The target is a bacterial LppA-like lipoprotein.

Target sequence: MRTSPAALLPVLVASALLGGCSAPGGLDPAEARDRFTTVLDDTQNEVGGEWENVDDPTARNCTIPLFVDGTRYPALRLADAPRDASEAAAAVTEYWQGLDYRVDSTAVGDVTELQGSGRGEVLVFRVSDDGMTLQGESECRPD

Starting nanobody, numbered sequentially along the chain: QVQLQESGGGLVQPGGSLRLSCAASGTTFGLAGMGWYRQAPGKERELVASIIFGVKIKYAESVEGRFTISRDNVKNTLYLQMNSLKPEDTAMYYCRDMTTFSWGQGTQVTVSS

Modelled complex:
């Protein structure tokens, strides 16, 4: 004779409402910045080398369609030339495509420029015998 | 594509001063990282001074305290104020956009008696 009533434990989920209202429909500007800079940091790791991050800390005003004011953040990262510029460009291309960015490649003289498009961000990687730069802006998000 | 045009070079006596200008056009992200370089005859081009936004200014040791880099973001113009000039400062001076790797045409500075 074994009867055990199933004990229904009430799951008390204490919702810690940590301050700050997010903008409607997604990430706030700081969260969009964090996503964006994580992609840049990981891109730098994929390419290797010694990078100097020189991001302008000042946010930029931007406009979202239908006259919504927003905020986005620029970034700039610099490094010395890689051992092989074509391998660096290929690594960045493969990495960004793996994150579902569309990658457009152009040549300006001996500089290879990759532009990554997606998530409302701007990503630009440049490589030549003179060095590498990684530049961009986070998604414009409502204030 | 970025276009850079230097001016303000010339002949000056030791201890004199010059101010170099670099007018920039065609930028997409503004003048994010800019520098002055110089090349003396028979030598490699070397960094003299750089300015990145308002975050970082650097000088070569040989010019620190004598040269001042600055920028005017309204005019998209980079400056190099050169004081207490020495014969060793004789070189072709170049403006560079360090973000796009673009170079100007250069302006000659000659420090001679």
């Amino acid at each position: 004779m074994r009867t055990s009533p199933a004990a229904l434990l009430p799951v008390l989920v204490a919702s810690a409402l940590l301050g700050g209202c997010s903008a409607p429909g997604g990430l706030d500007p700081a969260e969009a910045r964090d996503r964006f800079t994580t992609v840049l940091d990981d891109t730098q790791n994929e390419v290797g080398g010694e990078w100097e991050n020189v991001d302008d800390p000042t946010a930029r005003n931007c406009t979202i369609p239908l006259f919504v004011d927003g905020t986005r953040y620029p970034a700039l990262r610099l490094a010395d030339a890689p051992r092989d510029a074509s391998e660096a460009a290929a690594a960045v291309t493969e990495y960004w495509q793996g994150l579902d960015y569309r990658v457009d490649s152009t040549a300006v003289g001996d500089v290879t420029e990759l532009q990554g498009s997606g998530r409302g961000e701007v990503l630009v990687f440049r490589v030549s015998d003179d060095g590498m730069t990684l530049q961009g802006e986070s998604e414009c998000r409502p204030d | 594509q970025v276009q850079l045009q230097e001016s303000g070079g010339g002949l000056v006596q030791p201890g004199g001063s010059l101010r170099l200008s670099c007018a920039a056009s065609g930028t997409t992200f503004g003048l994010a990282g800019m520098g002055w370089y110089r090349q003396a005859p028979g030598k490699e081009r070397e960094l003299v001074a750089s300015i990145i936004f308002g975050v970082k200014i650097k000088y070569a040791e040989s010019v620190e305290g004598r040269f001042t880099i600055s920028r005017d973001n309204v005019k998209n113009t980079l400056y190099l104020q050169m004081n207490s000039l020495k014969p060793e400062d004789t070189a072709m001076y170049y403006c560079r956009d360090m973000t796009t790797f673009s170079w100007g045409q250069g302006t000659q500075v000659t420090v001679s008696s």

All structures here are computer models, and every effect on binding is predicted from them rather than measured.

The first candidate swaps the binder's Phe29 to Trp and Ile52 to Val. Phe29, in CDR1, lies against the target's Gln135 and Glu137, and Ile52, in CDR2, against its Val54. I'd call the pair a predicted loser for binding. Val52 keeps its partner, while Trp29 trades Gln135 for the target's Val122. The larger ring may fit less well, or the shorter valine may cover less surface.

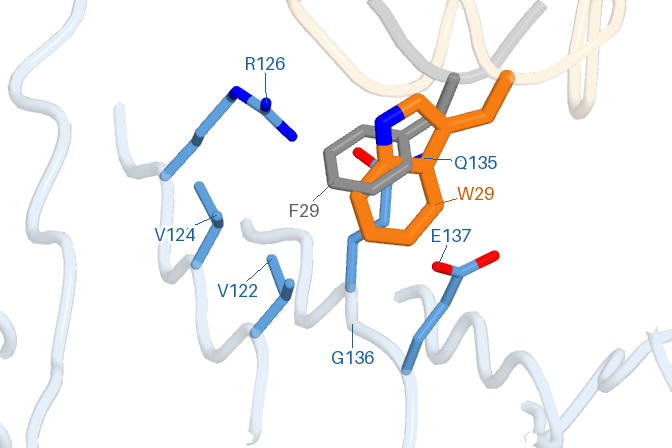
Phe29 to Trp near the target's Val122, Gln135 and Glu137, with the old side chain gray, the new one orange and target residues blue. Only one of the repeated predictions is pictured each time, with dashes for its possible hydrogen bonds; the text counts only contacts that most of the models share.

The starting design, still the incumbent, next takes Phe53 to Ala and Arg96 to Asn. Phe53, in CDR2, rests on the target's Asp55, Asp56 and Leu76, and Arg96, in CDR3, forms a salt bridge with its Asp130. This variant is expected to bind far less tightly. The model cannot place it reliably, plausibly because a broad aromatic surface and a charge pair vanish together.

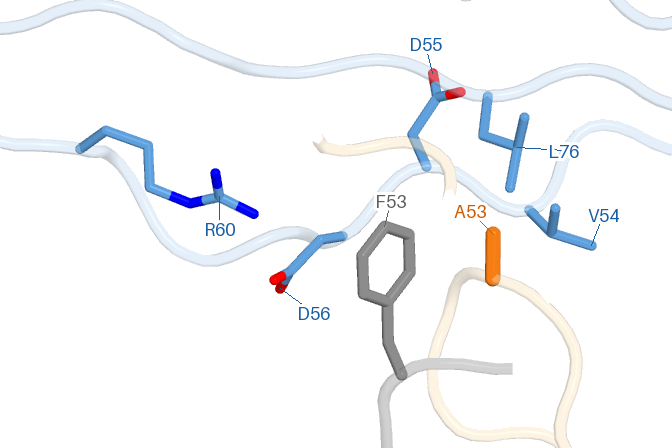
Phe53 to Ala, overlaid on the earlier pose, beside the target's Asp55, Asp56 and Leu76.

Another candidate combines Phe29 to Leu with Thr99 to Ala. Phe29 meets the target's Gln135 and Glu137, while Thr99, in CDR3, touches its Leu76 and Gln135 and makes a backbone hydrogen bond to its Thr133. The combination is predicted to benefit binding and becomes the incumbent. Leu29 contacts the target's Val122 and Gln135. Ala99 gives up threonine's packing but adds a backbone hydrogen bond to the target's Arg126, suggesting that a smaller side chain lets the loop settle closer to the target's strands.

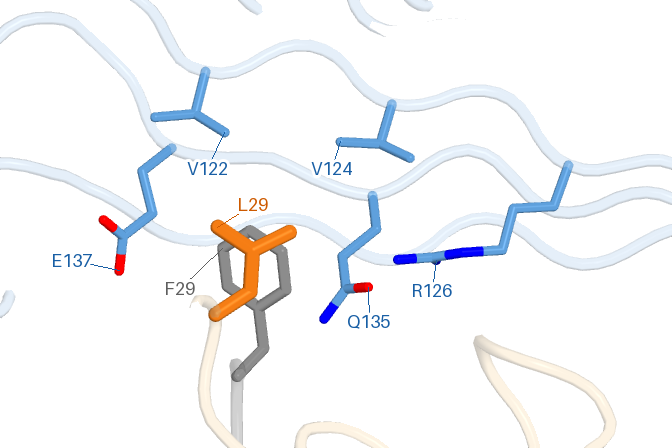
Phe29 to Leu among the target's Val122, Gln135 and Glu137.

Next come Lys56 to Pro and Ala99 back to Thr. Lys56, in CDR2, pairs with the target's Glu52 and touches its Val54, and Ala99 holds the backbone bonds to its Arg126 and Thr133. On the prediction, I'd call this a heavy loser. Pro56 finds no lasting partner, Thr99 bonds only to Thr133, and the pose shifts, taking the binder's Phe53 off the target's Leu76. Proline removes a charge and constrains the backbone, so either swap could be responsible.

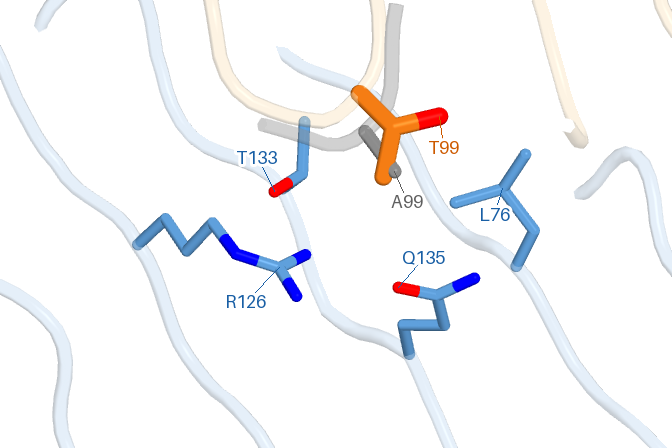
Ala99 to Thr beside the target's Leu76, Arg126, Thr133 and Gln135.

Two CDR3 neighbors change together, Ala99 to Glu and Thr100 to Tyr. Ala99 bonds to the target's Arg126 and Thr133, and Thr100 leans on that same arginine. In the model, this variant binds far less tightly than the incumbent. No dependable pose emerges. Glutamate might seem a natural partner for arginine, but two larger side chains probably crowd a segment whose backbone must approach closely.

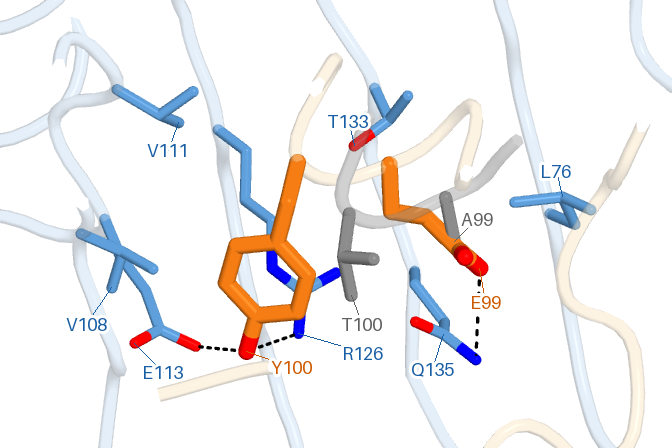
Ala99 to Glu and Thr100 to Tyr near the target's Leu76, Arg126 and Thr133.

The following candidate swaps Ala32 to Pro and Ala99 to Met. Ala32, in CDR1, touches the target's Leu76, and Ala99 supplies its two backbone bonds. The pair is predicted to be strongly detrimental. Pro32 keeps the Leu76 contact and Met99 also reaches that leucine, but the bond to the target's Arg126 disappears. As with threonine, extra packing at position 99 seems to come at the cost of a backbone bond.

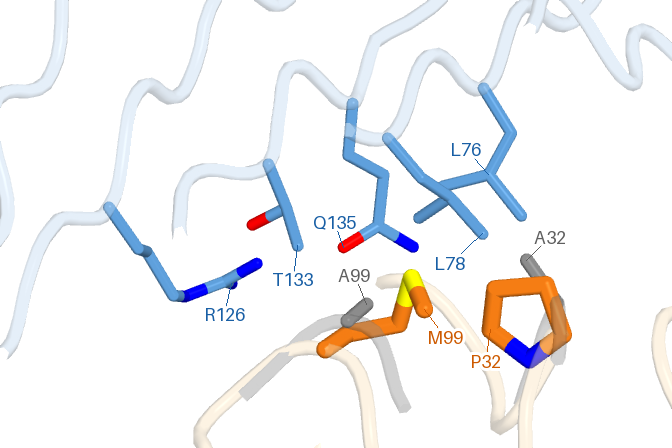
Ala99 to Met and Ala32 to Pro near the target's Leu76, Arg126 and Thr133.

Ala32 to Pro is then paired with Val55 to Ile. Ala32 lies against the target's Leu76, whereas Val55, in CDR2, has no consistent partner. I'd call this a predicted winner, and both swaps enter the incumbent. Pro32 touches the target's Leu76 and Gln135, Ile55 reaches its Pro57, and the binder's Leu29 gains a backbone hydrogen bond to Gln135. Proline may steady CDR1, and its presence here points to Met99 as the likelier cause of the preceding loss.

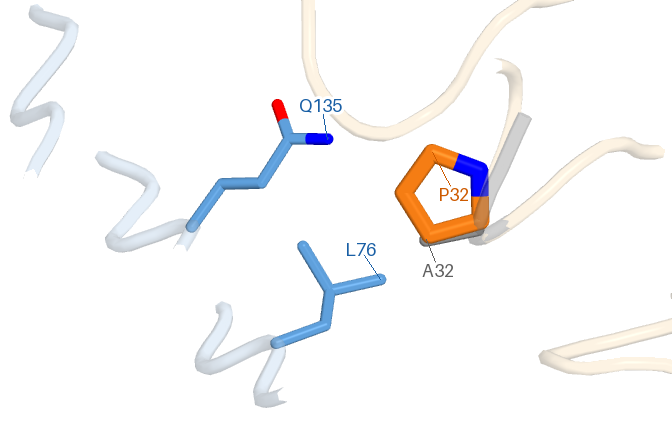
Ala32 to Pro beside the target's Leu76 and Gln135.

The next swaps are Ile52 to Trp and Met98 to Glu. Ile52 sits against the target's Val54, and Met98, in CDR3, only grazes its Leu78 and Thr133. Together they are expected to weaken binding greatly. Trp52 spreads over the target's Val54, Leu76 and Leu78, while Glu98 just brushes Thr133. Elsewhere, the binder's Leu29 loses its bond to the target's Gln135, Pro32 leaves that residue, and Phe53 leaves the target's Pro74. The bulky ring may pry its neighbors away, and a charge may be unwelcome near leucine.

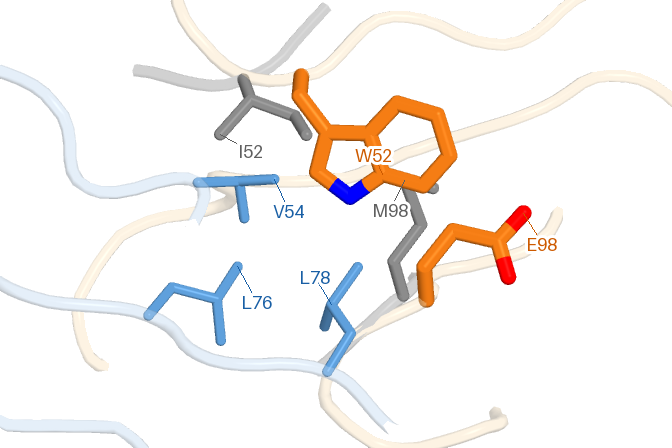
Ile52 to Trp and Met98 to Glu, with the target's Val54, Leu76 and Leu78.

Pro32 to Thr now accompanies Ile55 to Leu. Pro32 contacts the target's Leu76 and Gln135, and Ile55 its Pro57. Relative to the incumbent, the predicted effect is sharply detrimental. Leu55 retains Pro57, but Thr32 only skims proline's former partners. The binder's Leu29 leaves the target's Val124 and moves its backbone bond from Gln135 to the target's Arg60, and Phe53 loses the target's Asp55. This pattern suggests that CDR1 sits differently without proline.

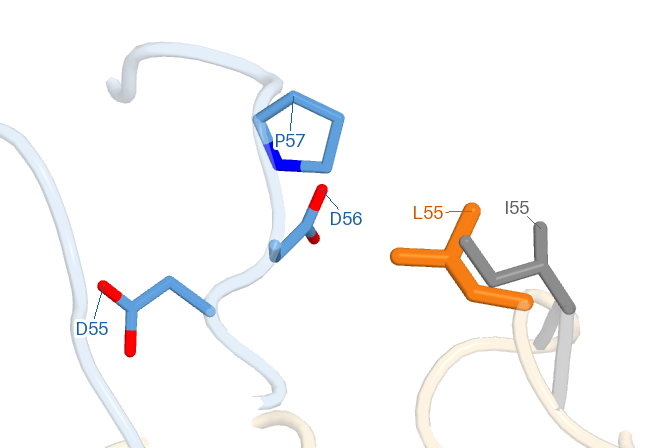
Ile55 to Leu near the target's Asp55, Asp56 and Pro57, with the old binder overlaid on the new pose.

One candidate restores two starting residues, Leu29 to Phe and Ala99 to Thr. Leu29 touches the target's Val124 and Gln135 and bonds to the latter, and Ala99 bonds to its Arg126 and Thr133. I'd expect a loser by a wide margin. Phe29 adds the target's Val122 and Thr99 regains its packing, but the backbone bonds to Gln135 and Arg126 are gone. The binder's Pro32 and Phe53 also lose contacts, so the added bulk appears to disturb the wider fit.

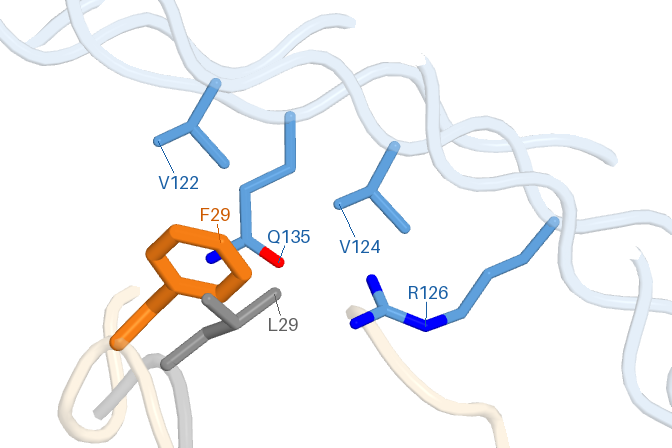
Leu29 to Phe among the target's Val122, Val124 and Gln135.

Then come Pro32 to Gln and Lys56 to Leu. Pro32 rests on the target's Leu76 and Gln135, and Lys56, in this incumbent, on its Val54. The variant is modelled as binding less tightly. Both new residues keep those partners, yet the binder's Leu29 loses the target's Val124 and its bond to Gln135, and Phe53 loses the target's Pro74. Again proline may matter through loop shape, although leucine also removes a positive charge near the target's Glu52.

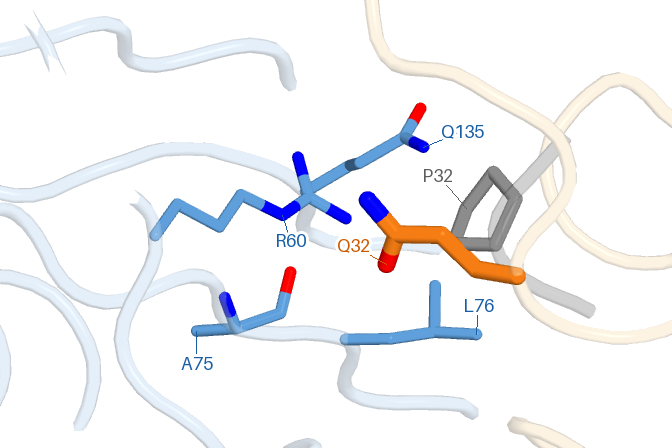
Pro32 to Gln beside the target's Leu76 and Gln135.

In CDR3, the next candidate takes Ala99 to Tyr and Phe101 to Thr. Ala99 provides its backbone bonds, and Phe101 nestles among the target's Val111, Arg126, Asp130, Gly131, Met132 and Thr133. The pair is predicted to be very detrimental, and the model finds no convincing arrangement. Threonine probably cannot fill the space left by phenylalanine, while tyrosine adds bulk where larger residues have already fared poorly.

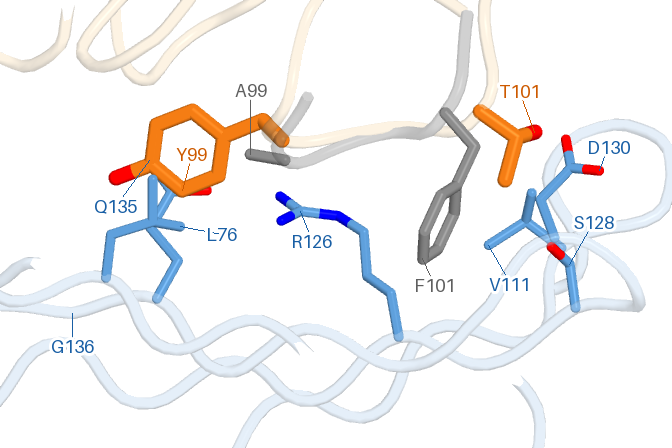
Phe101 to Thr and Ala99 to Tyr, overlaid on the earlier pose, near the target's Leu76, Val111, Arg126 and Asp130.

Arg96 to Tyr is tried with Thr100 to Asn. Arg96 pairs with the target's Asp130, and Thr100 touches its Arg126. I'd call this a severe predicted loser. The binder again lacks a trustworthy pose. Tyrosine cannot replace the charge pair, which is a plausible cause, though Asn100 may contribute.

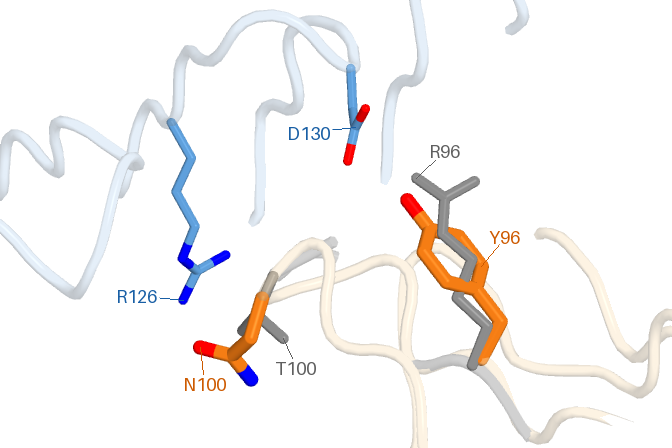
Thr100 to Asn and Arg96 to Tyr, overlaid on the earlier pose, beside the target's Arg126 and Asp130.

Another candidate swaps Ile55 to Thr and Met98 to Gln. Ile55 touches the target's Pro57, and Met98 lightly meets its Leu78 and Thr133. This variant is expected to bind about as tightly as the incumbent, which stays. Thr55 has no regular contact, and Gln98 keeps methionine's faint ones. Both positions seem peripheral enough to accept uncharged polar side chains.

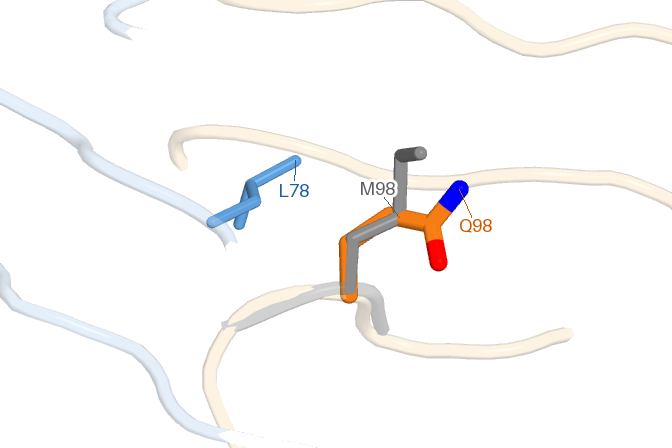
Met98 to Gln beside the target's Leu78.

Gly30 to Leu comes with Arg96 to Lys. Gly30, in CDR1, grazes the target's Gln135, and Arg96 bridges to its Asp130. The computed effect on binding is detrimental. Leu30 only brushes the target's Arg60 and Gln135, and the binder's Leu29 loses its hold on the target's Val124 and Gln135. Lys96 keeps the charge but makes no stable contact, suggesting that arginine's reach and forked tip matter too.

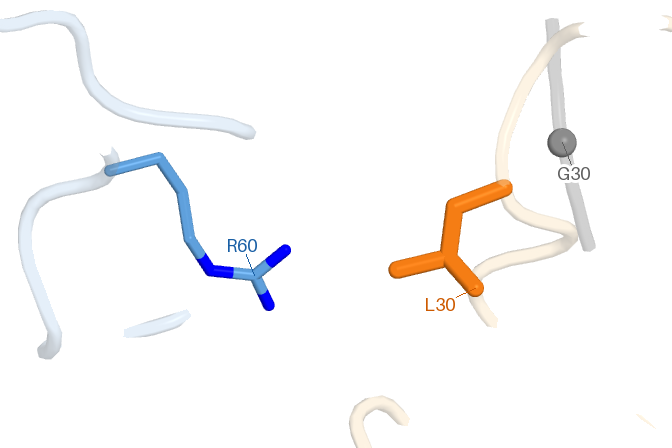
Gly30 to Leu near the target's Arg60.

The binder next takes Gly54 to Asp and Met98 to Leu. Gly54, in CDR2, has no persistent partner, and Met98 skims the target's Leu78 and Thr133. I'd call the pair a winner in the model, and it becomes the incumbent. Neither new residue gains a contact, but the binder's Ile52 reaches the target's Leu76, Ile55 moves from the target's Pro57 to its Val54 and Asp56, and Phe53 leaves the target's Asp55. CDR2 may have settled differently, but the contacts do not identify the helpful swap.

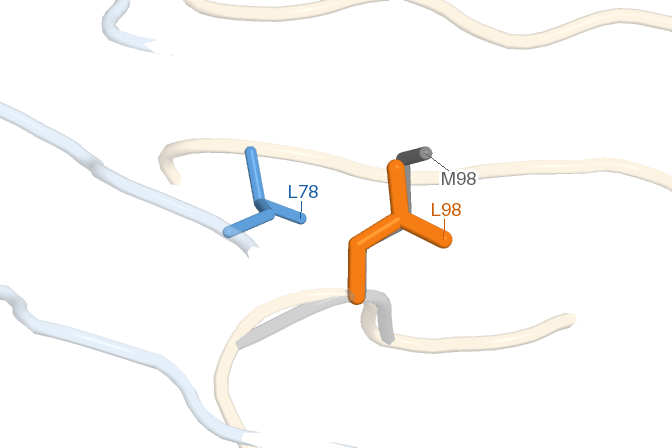
Met98 to Leu beside the target's Leu78.

A further candidate swaps Leu29 to Gly and Gly30 to Asn. Leu29 contacts the target's Val124 and Gln135, with a backbone bond to the latter, and Gly30 just meets Gln135. Predicted binding is about the same, and the incumbent stands. Neither new residue holds a contact, and the binder's Pro32 also leaves Gln135. The contacts do not explain this tolerance, which suggests that Leu29 is dispensable in this design.

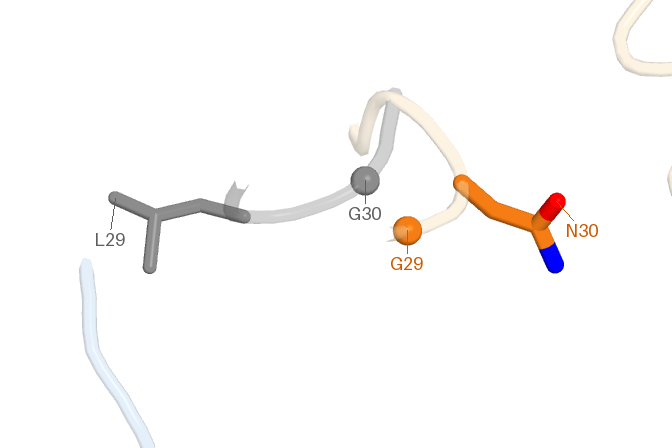
Leu29 to Gly and Gly30 to Asn, with the old binder overlaid on the new pose and no target residue close enough to draw.

The best design overall carries Phe29 to Leu, Ala32 to Pro, Gly54 to Asp, Val55 to Ile, Met98 to Leu and Thr99 to Ala. It is predicted to bind far better than the start, with a confidently modelled interface.

Final sequence: QVQLQESGGGLVQPGGSLRLSCAASGTTLGLPGMGWYRQAPGKERELVASIIFDIKIKYAESVEGRFTISRDNVKNTLYLQMNSLKPEDTAMYYCRDLATFSWGQGTQVTVSS

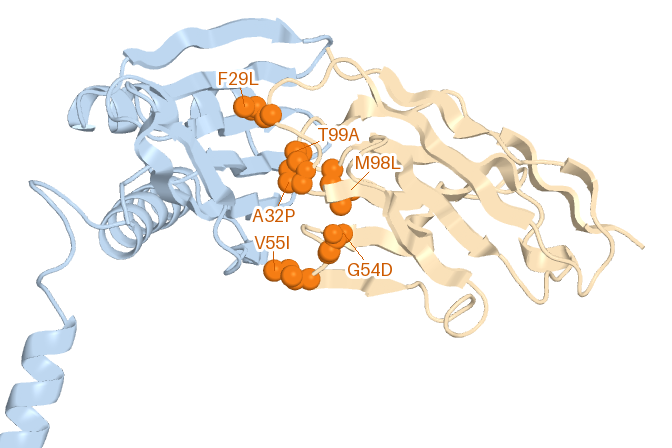
The final complex, with the target pale blue, the binder pale orange and side chains that differ from the start as orange spheres.

The predictions favor a binder whose CDR3 lies close against the target's strands. That means small Ala99 for backbone bonds to the target's Arg126 and Thr133, Thr100 against Arg126, aromatic Phe101 in the patch around the target's Val111 and Met132, and Arg96 opposite its Asp130. In CDR2 they favor medium-sized Ile52 and aromatic Phe53 over the target's Val54 and Leu76, with Lys56 and Lys58 facing its Glu52, although Lys58 was never varied. In CDR1 they favor Pro32 against the target's Leu76, and leucine or glycine over an aromatic at 29. Binder positions 55 and 98 appear more forgiving.

Because swaps came in pairs, each preference is an inference. On that basis, the predictions argue against enlarging Ala99, putting tryptophan at 52, replacing Pro32, Lys56 or Arg96, or stripping the rings from Phe53 and Phe101.